Student: The target is the flagellar basal-body rod protein FlgC from Phenylobacterium.

Target sequence: MFMTKVGEGGPMAIAAVALRAQQARMRIIAENIANSQTTASTPGGDPYRRQMPIFAPLKLEDGSTSVQLVRTDPDPRAFKKEYSPGHPAADPSGYVKLPNVESIVESLDFKAAQRAYEANLNVIDTSHAMEQSTMRLLQSK

Starting nanobody: QLQLVESGGGLVQAGGSMRLSCAASRNIRFNLMGWHRQAPGKQRELVAKILLDSTTYADSVKGRFTISRDNTKNTVYLQMNSLKVEDTAVYYCAAFDFDDSREYWGQGTQVTVSS

Predicted structure:
């Protein structure tokens, strides 16, 4: 019986590692969207800051390369300000800092991650189908 | 248009269990799905959310509540165990759809926990 372990390589192992990375990416995007209107709890404070997934190559035991999520970094882009002097987060000048999250942009990024996830899932499903067909051929000979 | 219909709410004694269901009008596999609740006189709060296999829970319900889903039935579940009086609230099913960047909400189901 030939089972691929994590880190051993091959198309299924590469896809499995990448699948987990894309799941983590989608989770981060969903958190950004969930907080796209999360303003500060104190006057003049900083709102939710967009989180960015950081990927790096991951070498597997057979020398092939996949991808992994290695950390999240805060997005350094400045917060936009909105004049809303009655708002609890307003500074003394009446301005509220808004999260540096744009839901439409996050949704496009999610769709890209979804396509990558589906592609890796297809590799895994195809590898399983090929293994099942090989077993039937060996048994029927 | 995504429609969400909650069911399974009602009256339960403290320490008891209850399971809520949220039926969606279409496939929800890649939706961010969640349960929120609103107790009388309080703001609505997140209880649990799920995206694919990733789940997140509010601290007040960790270890007692479990969110899950069945994509073949387009349904999300909230299993609530060890219920407390403070869990009394209207529970709402919510979805975020990345295709149109919109939130969708059910009308809510009442959960009442008596001592």

All structures and binding effects here are computed rather than measured.

Does the binder's L52I mutant still hold onto the target as well as before?

Tutor: No, it is predicted to hold on less well. Binder L52, in CDR2, rests against target Q23, M26 and Y117. With isoleucine, no reliable pose emerges. The two side chains are equally large, so shape may matter here. The starting sequence remains the working design.

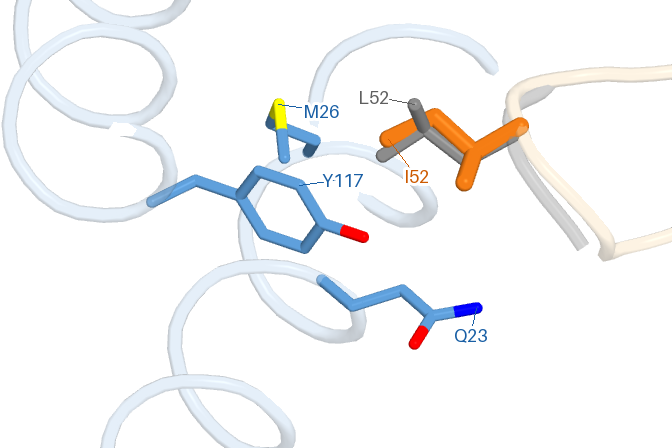
Binder L52I beside target Q23, M26 and Y117, with the old side chain gray, the new one orange and target residues blue. Here and below, any dashes link polar atoms that lie close in one sampled model; the text follows the consensus of the predictions, so the two can differ.

Student: If we introduce L51V, should we expect the binder to improve?

Tutor: Yes, improvement is expected, and this becomes the working design. In CDR2, leucine touches target M26 and F110, whereas valine meets R27, A30 and F110. The shorter hydrophobic side chain may let the loop sit closer to the helix around the target's small A30.

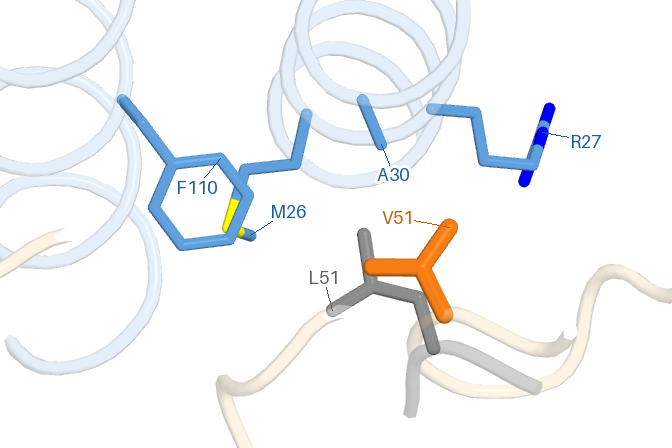
Binder L51V with target M26, R27, A30 and F110.

Student: Evaluate R29W, V51W and F98D together: better binder, worse binder, or equivalent?

Tutor: A far worse binder, by prediction. Binder R29 in CDR1 only grazes target Y117 and L121, but V51 and CDR3's F98 both lean on target A30 and F110. The mutant cannot be placed with confidence. Crowding or a buried charge could be responsible, though these replacements cannot be judged separately.

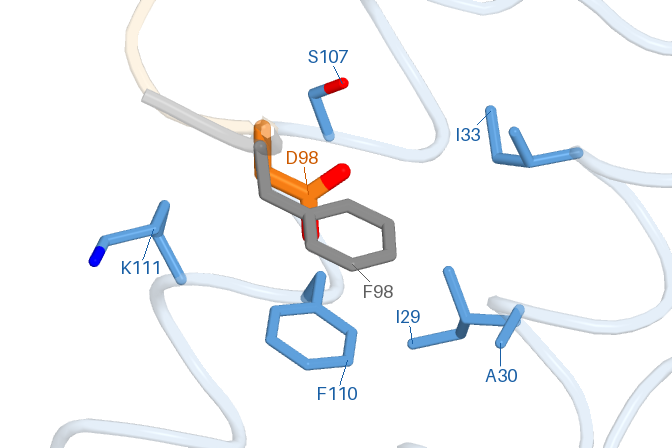
Binder F98D, overlaid on the earlier pose, near target A30, S107 and F110.

Student: How would F98I alone change the interaction?

Tutor: It is predicted to weaken it greatly. Binder F98 lies against target A30, S107 and F110, and isoleucine leaves no dependable pose. Hydrophobicity alone seems insufficient, perhaps because isoleucine lacks the ring's reach and flat face.

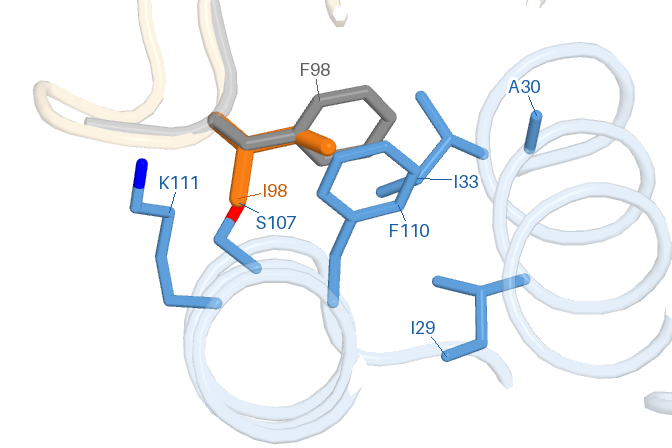
Binder F98I, overlaid on the earlier pose, near target A30, S107 and F110.

Student: Should the mutant with L52H, S54P and S101L be considered a downgrade?

Tutor: Yes, a large predicted downgrade. In the working design, L52 touches target Q23 and M26, its CDR2 neighbour S54 meets target R27, and CDR3's S101 hydrogen-bonds to target S107. Histidine adds polarity, proline constrains the backbone and leucine removes a hydroxyl. Without a trustworthy pose for the mutant, the cause stays open.

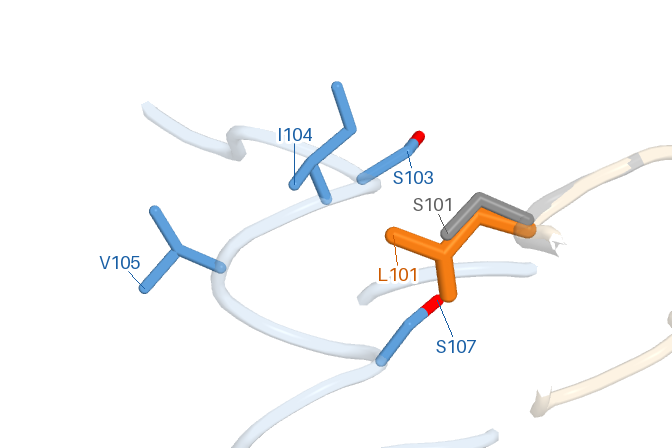
Binder S101L, overlaid on the earlier pose, near target S103, I104 and S107.

Student: Is combining F30I, L52M and D99E favourable for binding?

Tutor: No, it is computed to be very unfavourable, with no convincing pose. Binder F30, in CDR1, nestles among target M26, F110, Q114, Y117 and E118, while CDR3's D99 forms a salt bridge with target K111. The mutant removes that ring, lengthens that acid and reshapes the side chain facing target Q23 and M26. Any of these could contribute.

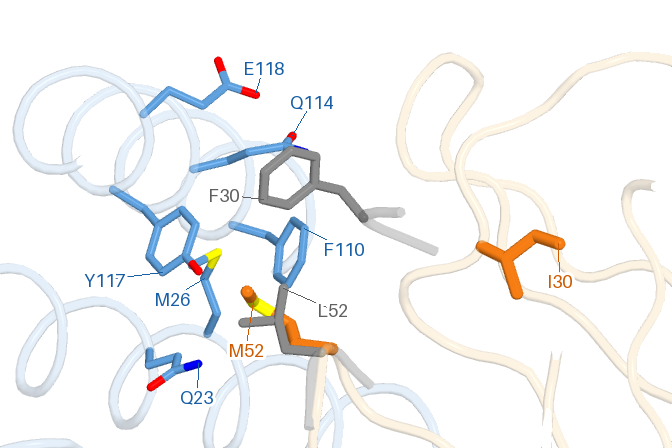
Binder L52M and F30I with target Q23, M26, F110, Q114, Y117 and E118.

Student: Does the L52D mutant hold on as well as the working design?

Tutor: No, its modelled hold is far weaker, and its placement is uncertain. Aspartate puts a short, charged group where leucine covers target Q23 and M26. Together with L52I, this suggests that both leucine's shape and its nonpolar character matter.

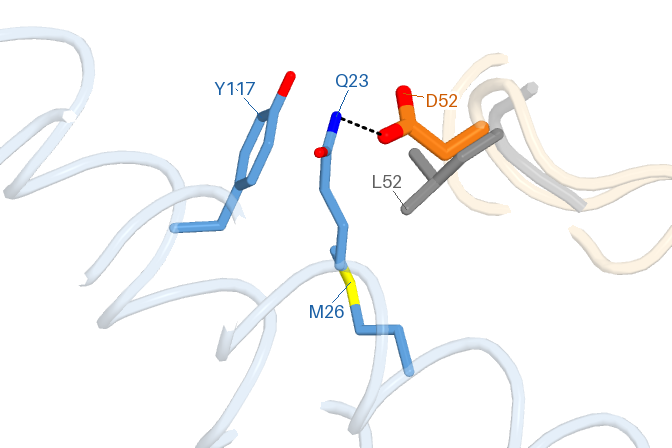
Binder L52D with target Q23, M26 and Y117.

Student: Should we expect an improvement from S101D?

Tutor: No, expect a decline. Serine's hydrogen bond to target S107 disappears, and aspartate finds no lasting partner. Binder D99 also loses its salt bridge with target K111, so a second acid nearby may unsettle the loop.

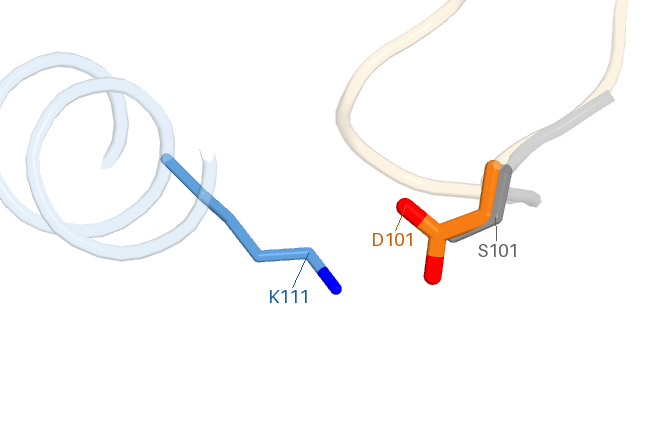
Binder S101D near target K111, with the old binder overlaid on the new pose.

Student: Is a mutant with K49T, F98V and D99Y better, worse or equivalent?

Tutor: Far worse in the predictions, which offer no credible pose. Binder K49, in CDR2, pairs with target E31 and touches A34. These replacements remove the charges behind the salt bridges to target E31 and K111, plus the ring against F110. Each loss is plausibly costly, but their shares are unknown.

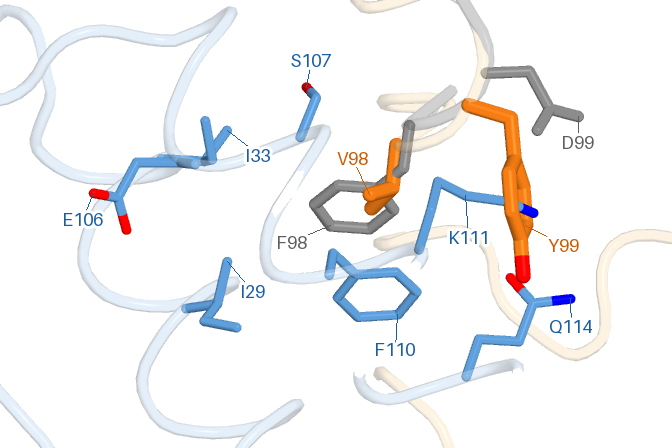
Binder F98V and D99Y, overlaid on the earlier pose, near target S107, F110 and K111.

Student: How would S54E change the interaction?

Tutor: It is predicted to strengthen it, so S54E joins L51V in the working design. Both serine and glutamate lie against target R27, so the contacts alone do not explain the gain. Attraction between glutamate and the positive arginine is a reasonable inference, although no salt bridge appears in this mutant.

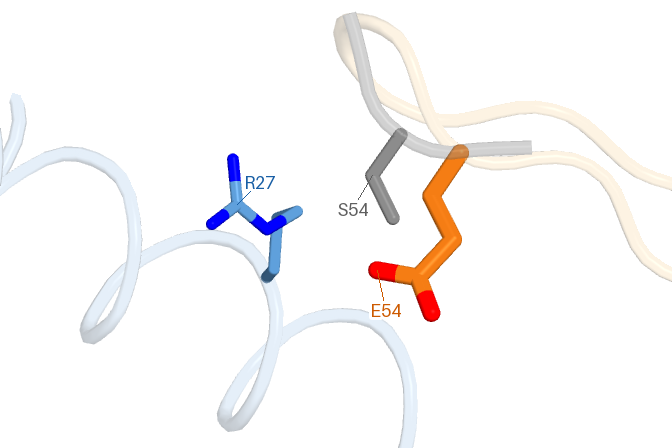
Binder S54E with target R27.

Student: Is F96M a downgrade from that working design?

Tutor: Yes, a steep one is predicted. Binder F96, in CDR3, rests on target I33, whereas methionine only brushes S107, and the pose shifts. Binder K49 trades its salt bridge with target E31 for a hydrogen bond to the I33 backbone. Binder E54 moves from target R27 to A30, binder F98 leaves A30, and binder L52 reaches target F110. The ring may help keep the whole interface aligned.

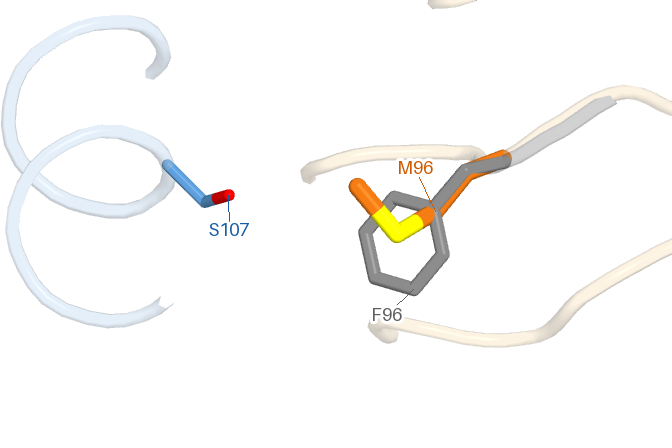
Binder F96M near target S107, with the old binder overlaid on the new pose.

Student: Is F30L a favourable replacement?

Tutor: No, it is predicted to be strongly unfavourable. Binder F30 spans target M26, Q114, Y117 and E118, and with leucine the pose is unresolved. A smaller, nonaromatic side chain probably cannot cover that broad patch.

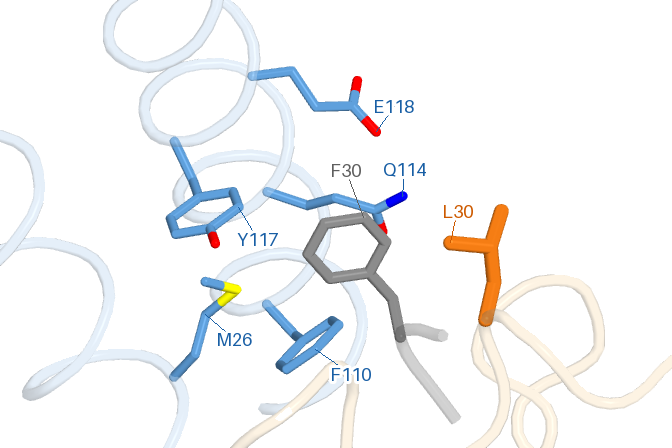
Binder F30L with target M26, F110, Q114, Y117 and E118.

Student: Does the F30K mutant still hold on as well as the working design?

Tutor: No, it is expected to hold on far less well. Lysine makes no persistent contact, even with the target's acidic E118. Binder V51 and F98 lose target A30, while binder L32, L46 and K49 pick up target I33, A34 and A30, respectively. Those gains apparently cannot make up for the ring.

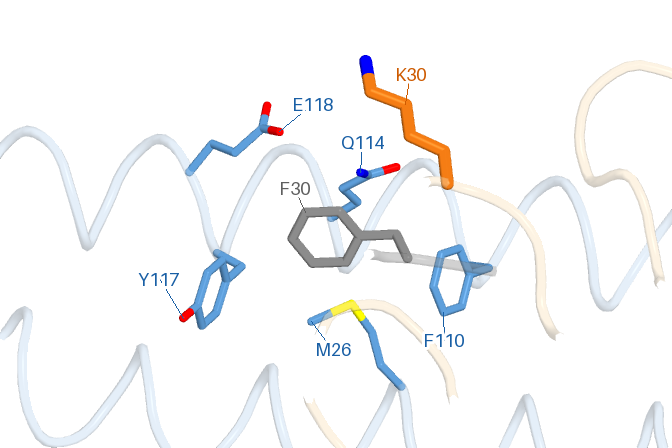
Binder F30K with target M26, F110, Q114, Y117 and E118.

Student: If we introduce F30W, D53E and S101P, should the binder improve?

Tutor: Yes, improvement is expected, and all three enter the working design. Binder W30 keeps phenylalanine's partners and adds target F110. In CDR2, E53 only skims target Q23, as aspartate does. Binder P101 exchanges a hydrogen bond for packing against target S103 and S107.

Elsewhere, binder L32 gains target I33, binder K49 settles against target A30 and E31, and binder F98 loses A30. A broader ring and a stiffer CDR3 could both help, but no single replacement can take the credit.

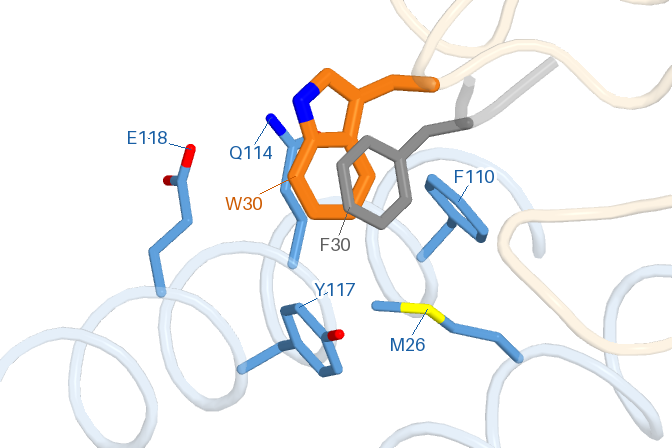
Binder F30W with target M26, F110, Q114, Y117 and E118.

Student: Evaluate W30L, K49N and F96L together: better, worse or equivalent?

Tutor: A far worse binder is predicted, with no reliable placement. The mutant gives up the large ring beside target Y117, the charge paired with E31, and the ring against I33 and S103. That agrees with F30L and F96M, without showing which loss matters most.

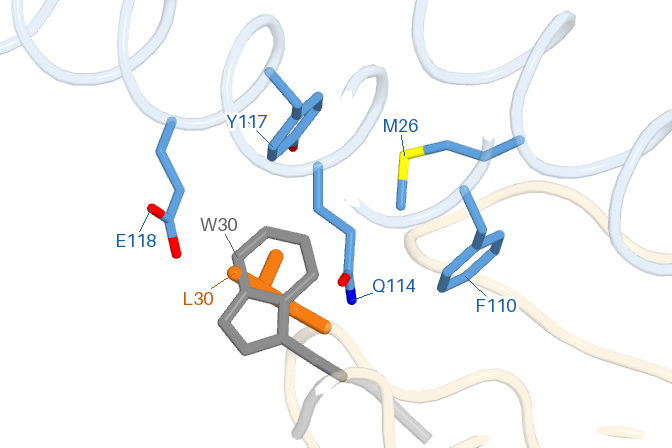
Binder W30L with target M26, F110, Q114, Y117 and E118.

Student: Which design is best overall?

Tutor: The one carrying F30W, L51V, D53E, S54E and S101P. It is predicted to be far better than the start, with a confidently modelled interface in which binder E54 forms a salt bridge with target R27.

Final sequence: QLQLVESGGGLVQAGGSMRLSCAASRNIRWNLMGWHRQAPGKQRELVAKIVLEETTYADSVKGRFTISRDNTKNTVYLQMNSLKVEDTAVYYCAAFDFDDPREYWGQGTQVTVSS

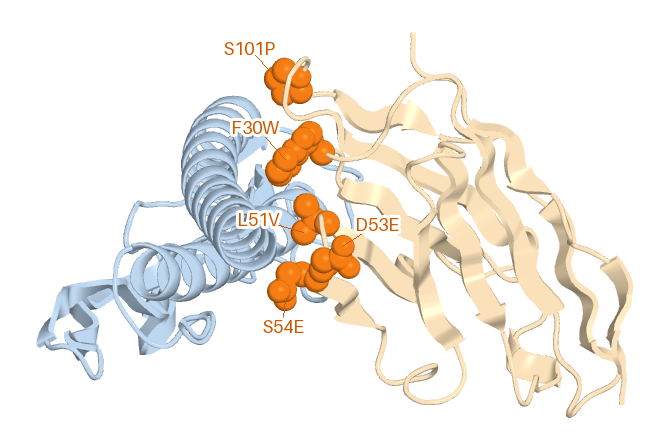
The whole final complex, with the target pale blue, the binder pale orange and side chains that differ from the start as orange spheres.

Student: What does this target want from a binder?

Tutor: The predictions favour aromatic rings against its helices: tryptophan or phenylalanine at binder position 30, facing target M26, Q114, Y117 and E118, and phenylalanines at 96 and 98, facing target I33 and F110. Around target M26 and A30, they favour a compact valine at binder position 51 and leucine at 52, supported by the unchanged L32.

The favoured design also matches charges, pairing binder K49, E54 and D99 with target E31, R27 and K111, although K49 and D99 are never replaced alone. Proline fits at binder position 101, at least alongside F30W and D53E.

In the binder, the predictions argue against nonaromatic replacements at 30, 96 or 98, isoleucine at 52, and aspartate at 52 or 101.